# Nanobody design against a PPC domain-containing protein

The target was a PPC domain-containing protein from Gammaproteobacteria.

Target sequence: MNSKEMGSGPVLVVGYQAGSDCGGLSESNLSADKGNWLHYSVEVPAGMSSLQVNIAGGSGDADLYVREGSQPTLSSYDCRPWVDGNEESCSIDNPAATSWHISIYGYSDFSGVSLNAQWQP

Starting nanobody (VHH), numbered sequentially along the chain: QVQLVESGGGLVQPGGSLRLSCVASGFSVSDSNMNWFRQAPGKEREFVAGVARYRGKTYYADSVKGRFTVSRDDAKNTVYLQMNSLKPEDTGVYYCKREPGYSGDYLWGQGTQVTVSS

Structure prediction before any mutation:
């Protein structure tokens, strides 16, 4: 109907679930051969205070790359931790409200890796 | 004072070799990700090679794999780039870059010119 809901009880569903919520991307059991890339993206809403991206678990050696607006490359990234193994994190303060691209590179063959990307108000 | 000083650039014919050095002061090269980037005229800086902190995993751009070797000498606090089989497209200013893992400051050197031409 025309009214945005919800009428007015003390709590309404639609108007009160507005886009201040956390959100993100979660992938599990990821694998790739040495030299290959996996590519993901998330759309970060306006007004978020942080974007946290991490990979963890599995075997092999995967490297995490994160970039605002377009797919990361070896030359262009906002975060590239380059730690040993699969435990890597990128924290972005006050992320721009746009696409954020997340890539996982096989430094060696890897398997069983999880990816979590989460923004918070 | 934290500082990076590159040296070893020059003019070389195609097929030749050069070895670049990046001497670090004020921090240990083994505690940072150390990189070589280059910038050709009219282009953006691009990654060439790097050595990760601690165990020293090495990384290479596809355009230089098999021709360039990055290495780190912790005792001399120096990172090297051995460039073999040089091509005209390798021409550019080569920069050493310290990249923080989580702490420490982000730092570029002043660069050293490499020119590959006949």
């Amino acid at each position: 109907m025309n009214s945005k809901e919800m009428g007015s009880g003390p709590v309404l569903v639609v108007g009160y679930q507005a886009g201040s919520d956390c959100g993100g991307l979660s992938e599990s059991n990821l694998s790739a051969d040495k030299g290959n890339w996996l590519h993901y993206s998330v759309e970060v809403p306006a007004g978020m205070s942080s974007l946290q991206v991490n990979i963890a678990g599995g075997s092999g050696d995967a490297d995490l790359y994160v970039r605002e607006g377009s797919q990361p490359t070896l030359s262009s990234y906002d975060c590239r931790p380059w730690v040993d193994g699969n435990e890597e994190s990128c924290s972005i303060d006050n992320p721009a409200a746009t696409s954020w691209h997340i890539s996982i590179y096989g430094y060696s063959d890897f398997s069983g890796v999880s990816l979590n990307a989460q923004w918070q108000p | 004072q934290v500082q990076l000083v590159e040296s070893g650039g020059g003019l070389v014919q195609p097929g030749g070799s050069l070895r670049l050095s990046c001497v670090a002061s004020g921090f240990s090269v083994s505690d940072s990700n150390m990189n070589w980037f280059r910038q050709a005229p009219g282009k953006e800086r691009e990654f060439v090679a790097g050595v990760a902190r601690y165990r020293g995993k090495t990384y290479y751009a596809d355009s230089v794999k098999g021709r360039f070797t990055v290495s780190r000498d912790d005792a001399k606090n120096t990172v090297y780039l051995q460039m073999n089989s040089l091509k005209p497209e390798d021409t550019g200013v080569y920069y050493c870059k310290r990249e923080p893992g989580y702490s420490g400051d982000y730092l570029w050197g002043q660069g050293t010119q490499v020119t590959v031409s006949s």

All structures and binding outcomes here were computed, and none was measured in the laboratory.

## Step 1: G104->P

Swapping G104->P in the binder's CDR3 made predicted binding much weaker than for the starting design, the current lead. G104 had no stable target contact, and the variant could not be docked reliably. Proline restricts the backbone, so it may have distorted the loop.

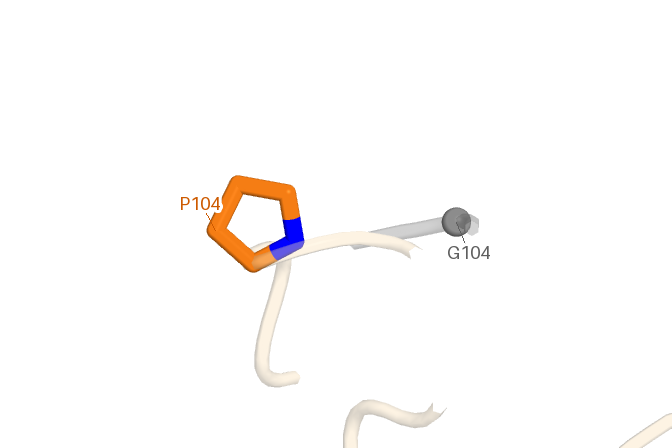
G104->P overlaid on the earlier pose, with the old side chain gray and the new one orange; target residues, blue in close-ups, are too distant to appear. These views use one predicted model apiece and draw its polar contacts as dashes; the text counts only contacts that most of the models share.

## Step 2: K57->L

Predicted affinity was far lower with K57->L in CDR2. The lysine had formed salt bridges with target D61 and D63, hydrogen-bonded to the V83 backbone and rested against Y107. Leucine offers neither charge nor a side-chain hydrogen-bond donor to this acidic patch, which probably explains why no credible complex emerged.

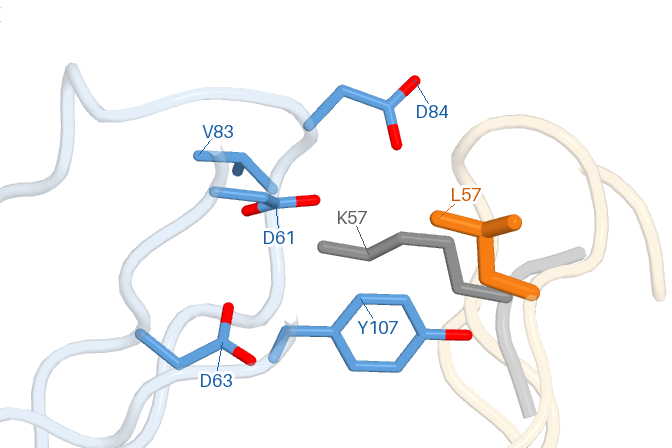
K57->L overlaid on the earlier pose, with target D61, D63, V83, D84 and Y107.

## Step 3: N33->S, G50->N, E99->A

Together, N33->S (CDR1), G50->N (CDR2) and E99->A (CDR3) were predicted to be highly damaging. Binder N33 had hydrogen-bonded to the target's P81 backbone and lain against W82, which G50 only grazed. Binder E99 had paired with target R80 and met Y77 through a hydrogen bond and packing. With all three changed, the binding mode was unresolved, and no single swap could be blamed.

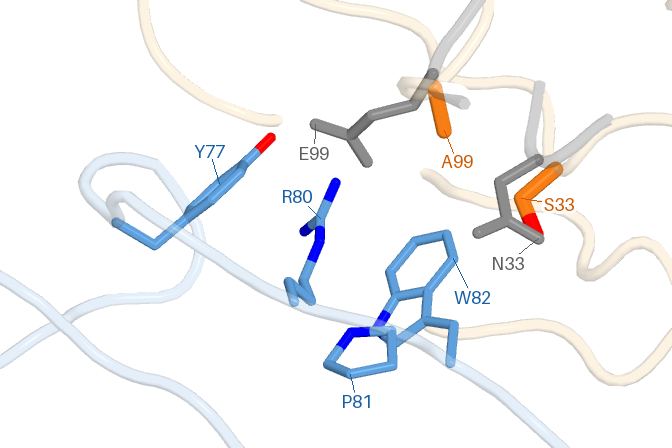
N33->S and E99->A overlaid on the earlier pose, with target Y77, R80, P81 and W82.

## Step 4: G50->Y, R55->L, Y59->F

The CDR2 combination G50->Y, R55->L and Y59->F badly underperformed in silico. It removed the charge by which binder R55 paired with target D84, along with the Y59 hydroxyl, the likely donor to target D63. It also put a large ring where glycine had skimmed target W82. Any of these could explain the lack of a dependable pose.

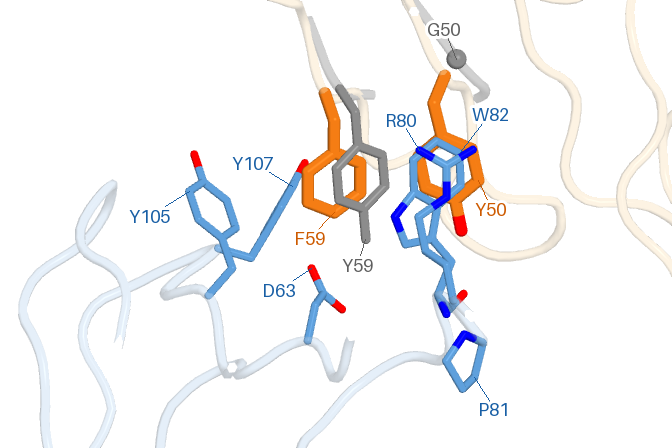
Y59->F and G50->Y overlaid on the earlier pose, near target D63, R80, W82 and Y107.

## Step 5: Y59->H

On its own, Y59->H left predicted binding much weaker. The binder's tyrosine had hydrogen-bonded to target D63 and nestled against D63, W82 and Y107. Histidine kept that bond and the aromatic contacts, and added a hydrogen bond to W82, but stopped packing against D63. Tyrosine's size and reach may matter, although the contacts changed little for so large a drop.

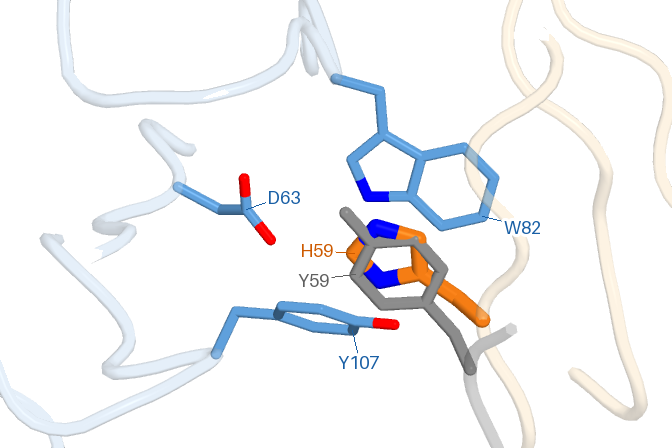
Y59->H with target D63, W82 and Y107.

## Step 6: Y54->S, T58->L, G101->A

A variant with Y54->S and T58->L in CDR2 and G101->A in CDR3 outperformed the starting design in silico and became the current lead. Binder position 54 had no lasting target contact before or after, and position 58 kept its backbone hydrogen bond to target Y107. The new A101 methyl brushed target P81 and V83, while binder K57 gained packing against D61. A snugger fit was plausible, but the gain could not be assigned to one swap.

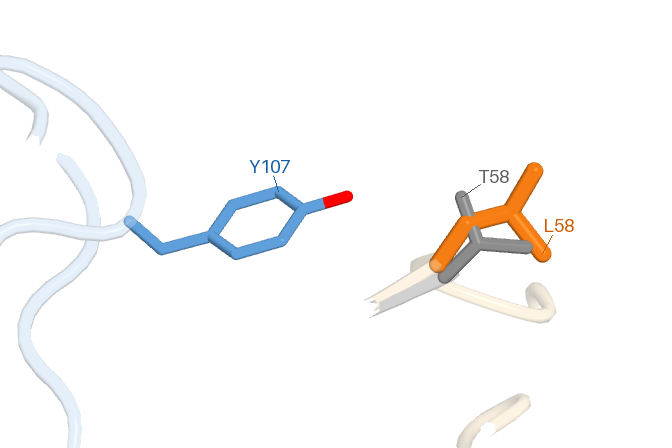
T58->L beside target Y107.

## Step 7: K97->R

Predicted affinity fell sharply with K97->R at the base of CDR3. In the current lead, K97 hydrogen-bonded to target Y77, whereas the arginine variant had no trustworthy placement. Since the charge was conserved, the bulkier guanidinium group may have fitted poorly near target Y77 and R80.

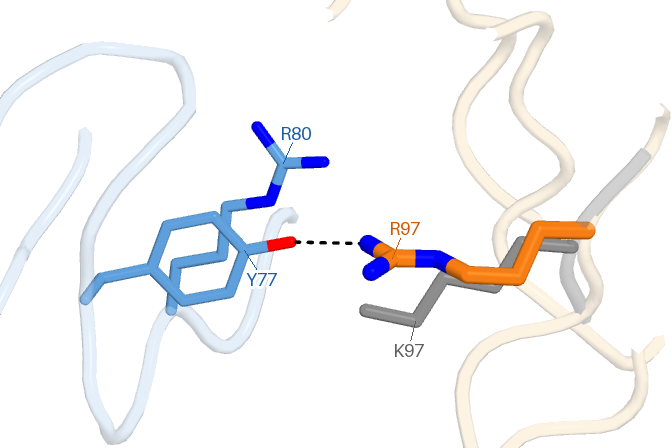
K97->R with target Y77 and R80.

## Step 8: G104->I

G104->I was predicted to be tolerated, with essentially no change, and was not kept. Isoleucine lightly touched target D78, where glycine had made no regular contact. Binder S54 also gained a hydrogen bond to target D84, and K57 settled against the same residue. Position 104 thus had room for bulk, suggesting that proline's problem in step 1 lay in the backbone.

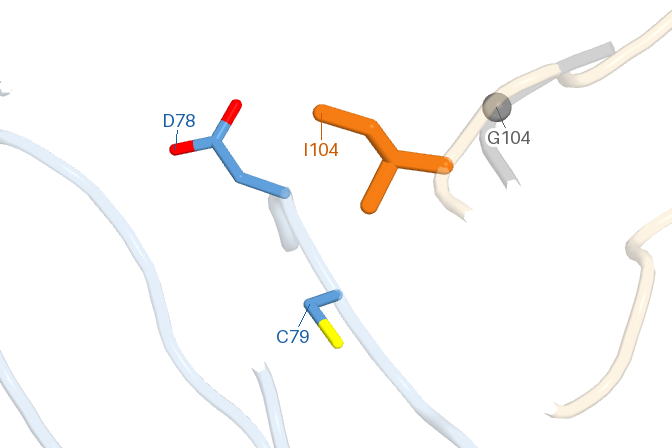
G104->I near target D78 and C79.

## Step 9: R53->G

With R53->G in CDR2, predicted affinity was higher, and this variant became the current lead. The arginine had only skimmed target V83; glycine made glancing contact with W82 and D84. Binder S54 gained a hydrogen bond to D84, and K57's packing moved from target D61 to D84 while its salt bridges persisted.

Shedding a long, little-used side chain may have let the loop settle. However, the same D84 contacts had appeared in step 8 without benefit, so they did not fully explain the gain.

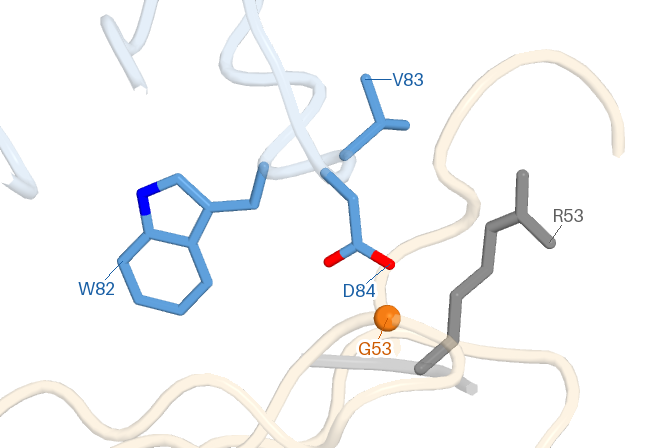
R53->G with target W82, V83 and D84.

## Step 10: N33->D

The CDR1 swap N33->D was predicted to be severely damaging and yielded no convincing complex. Asparagine had lain against target W82 and hydrogen-bonded to the P81 backbone. Proline's backbone can only accept such a bond, and aspartate, though similar in shape, has no side-chain donor. That mismatch, plus a new charge beside the tryptophan, was the likely cause.

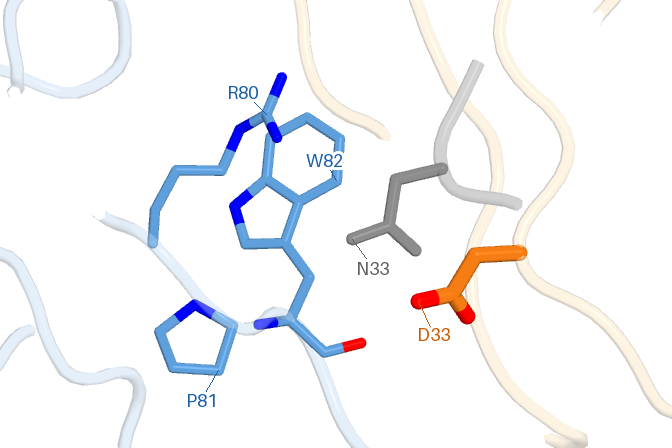
N33->D with target R80, P81 and W82.

## Step 11: N35->V, E99->L, Y106->P

Combining N35->V in CDR1 with E99->L and Y106->P in CDR3 gave far weaker predicted binding and an uncertain pose. Binder N35 and E99 had both engaged target R80, by hydrogen bond and salt bridge respectively, and hydrophobic replacements could supply neither. Binder Y106 had only brushed target D78, though proline there could have altered the loop. The effects were not separable.

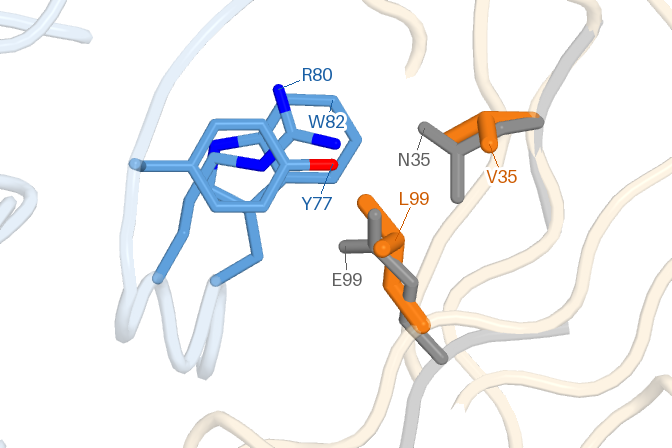
E99->L and N35->V overlaid on the earlier pose, with target Y77, R80 and W82.

## Step 12: R55->K, Y59->I, Y102->F

Predicted affinity was much lower for R55->K and Y59->I in CDR2 with Y102->F in CDR3. Binder K55 still lay against target D84 but formed no salt bridge. I59 touched target L74, W82 and Y107 but lost D63, and the binder's framework F47 came away from W82. F102 preserved the contact with target V83, so suspicion fell mainly on the lost polar interactions with the aspartates.

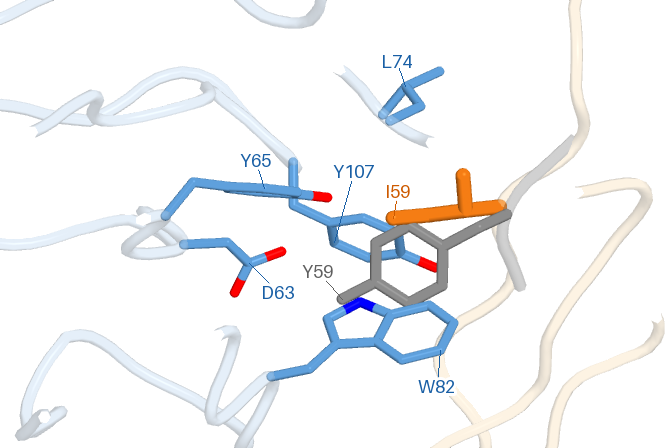
Y59->I with target D63, Y65, L74, W82 and Y107.

## Step 13: N33->Y, A52->G, R55->G

The set N33->Y (CDR1), A52->G and R55->G (both CDR2) underperformed by a wide margin in silico. Binder Y33 stayed against target W82 but lost the bond to P81, G52 gave up alanine's contact with W82, and G55 scarcely reached D84.

The nanobody shifted, breaking hydrogen bonds from its N35, F47 and K57 to target R80, S75 and V83, respectively. A new hydrogen bond from binder Y59 to R80 and packing of binder E99 against W82 apparently did not compensate.

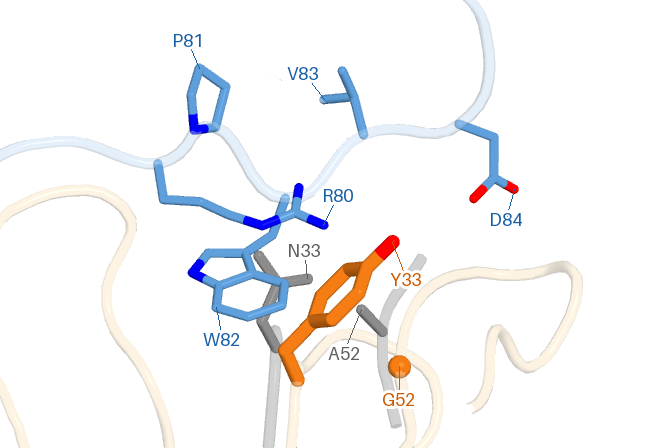
N33->Y and A52->G with target R80, P81, W82, V83 and D84.

## Step 14: N35->K

N35->K alone made predicted binding far weaker. The binder's asparagine had hydrogen-bonded to target R80, and with lysine no reliable arrangement was found. A longer, positive side chain that cannot accept a hydrogen bond was probably a poor neighbor for the arginine.

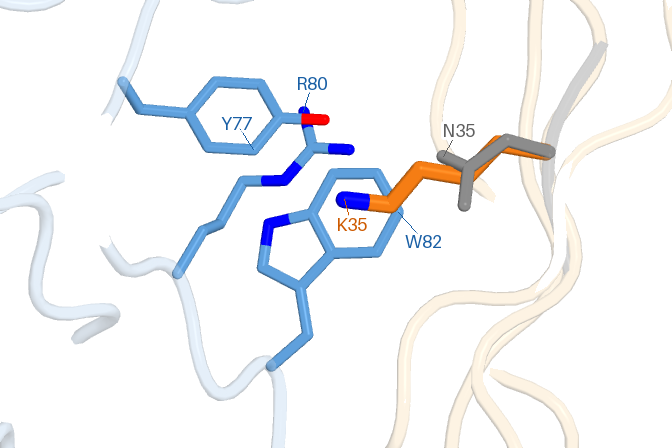
N35->K overlaid on the earlier pose, with target Y77, R80 and W82.

## Step 15: L58->I

Predicted affinity was about the same after L58->I in CDR2, and the current lead kept leucine. Isoleucine made the same hydrogen bond to target Y107, as had the original threonine. That bond came from the binder's backbone, which likely explained the latitude in side chain.

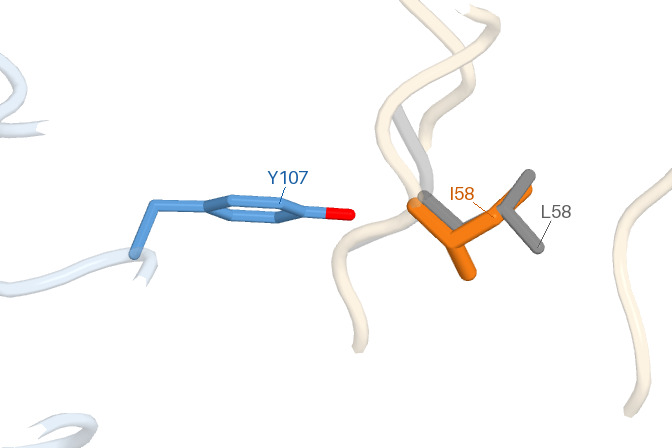
L58->I beside target Y107.

## Step 16: E99->L

By itself, E99->L was predicted to be very damaging, and the complex could not be modelled with confidence. Leucine could replace neither the salt bridge to target R80 nor the hydrogen bond to Y77. This swap would have been enough to account for step 11, though its partners there were not thereby cleared.

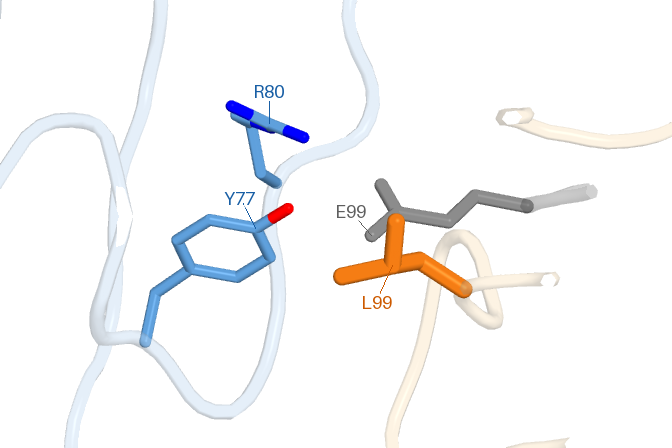
E99->L with target Y77 and R80.

## Step 17: N35->D, Y59->W, Y102->F

The variant carrying N35->D, Y59->W and Y102->F strongly underperformed in silico and had no well-defined pose. Aspartate might have suited target R80, but it added negative charge near binder E99. Tryptophan may have crowded the space by target D63, W82 and Y107, while phenylalanine had retained the V83 contact in step 12. The cause remained open.

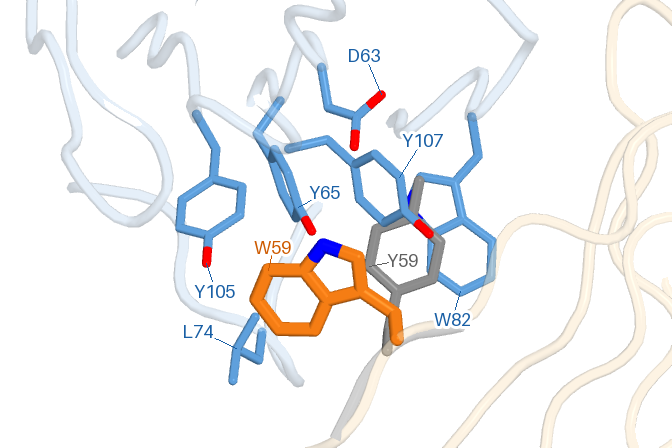
Y59->W among target D63, Y65, L74, W82, Y105 and Y107.

## Step 18: L58->I, Y59->N, Y102->S

Much weaker predicted binding followed L58->I, Y59->N and Y102->S. Binder I58 kept its backbone bond, but N59 touched only target W82, losing D63 and Y107, and S102 no longer reached V83. Binder F47 lost its hydrogen bond to target S75 and its contact with W82, against which K57 now lay. As L58->I alone had been neutral, shrinking one or both tyrosines was the likelier cause.

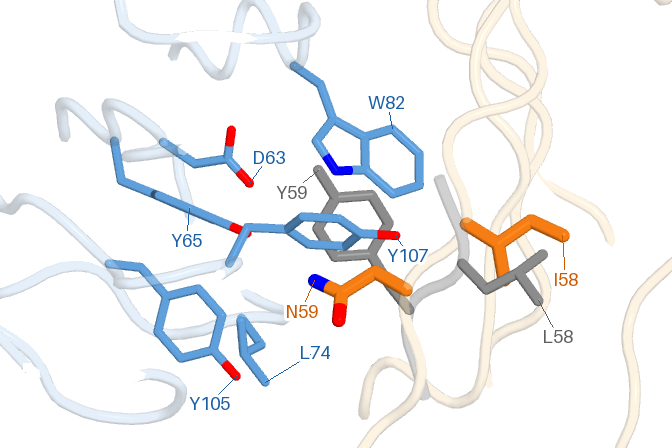
Y59->N and L58->I near target D63, L74, W82 and Y107.

## Step 19: E99->H

With E99->H, predicted affinity was far lower. Histidine held none of glutamate's contacts with target Y77 and R80, the pose moved, and binder F47 lost its backbone hydrogen bond to target S75. Polarity alone seemed insufficient: like alanine and leucine, histidine lacked the negative charge that complemented R80.

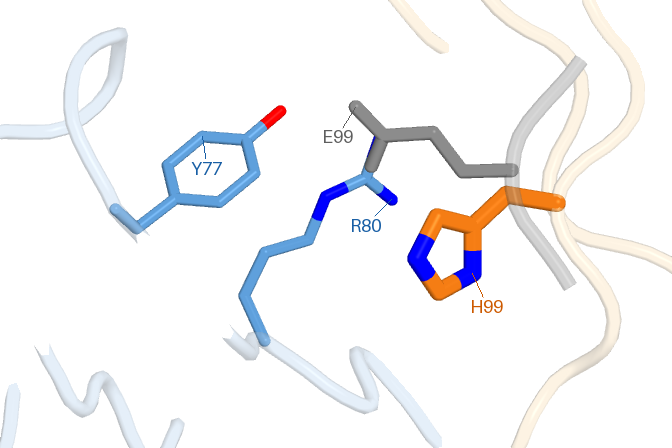
E99->H with target Y77 and R80.

## The final design and the target's preferences

The best design came from step 9 and carried R53->G, Y54->S, T58->L and G101->A. Its predicted binding was much stronger than the starting design's, with a confidently modelled interface.

Final sequence: QVQLVESGGGLVQPGGSLRLSCVASGFSVSDSNMNWFRQAPGKEREFVAGVAGSRGKLYYADSVKGRFTVSRDDAKNTVYLQMNSLKPEDTGVYYCKREPAYSGDYLWGQGTQVTVSS

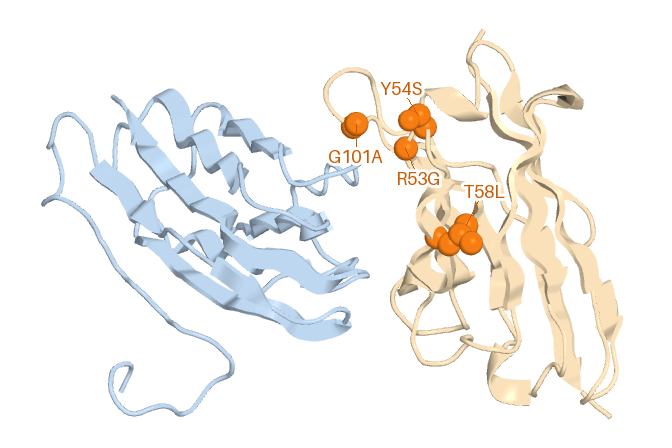
The final complex, with the target pale blue, the binder pale orange and side chains that differ from the start as orange spheres.

The predictions favored matching the target's charges closely. Its acidic D61 and D63 called for binder K57, and D84 was served by R55 and S54, although R55 was never changed alone. Target R80 and Y77 were best met by an acidic E99, a neutral amide at N35 and lysine rather than arginine at 97.

Around target W82, the models favored a hydrogen-bond donor at binder N33 for the P81 backbone, and tyrosine at 59 to span D63, W82 and Y107. Binder A52 against W82, Y102 against V83, and framework F37 and F47 along the L74 to Y77 loop completed the interface, though none was tested individually.

The predictions argued against removing the charge at binder 57 or 99, introducing a negative charge at 33 or a positive one at 35, replacing Y59, or placing proline at 104. They favored keeping these core residues and adjusting their neighbors, with glycine at 53 and some freedom of side chain at 58 and 104.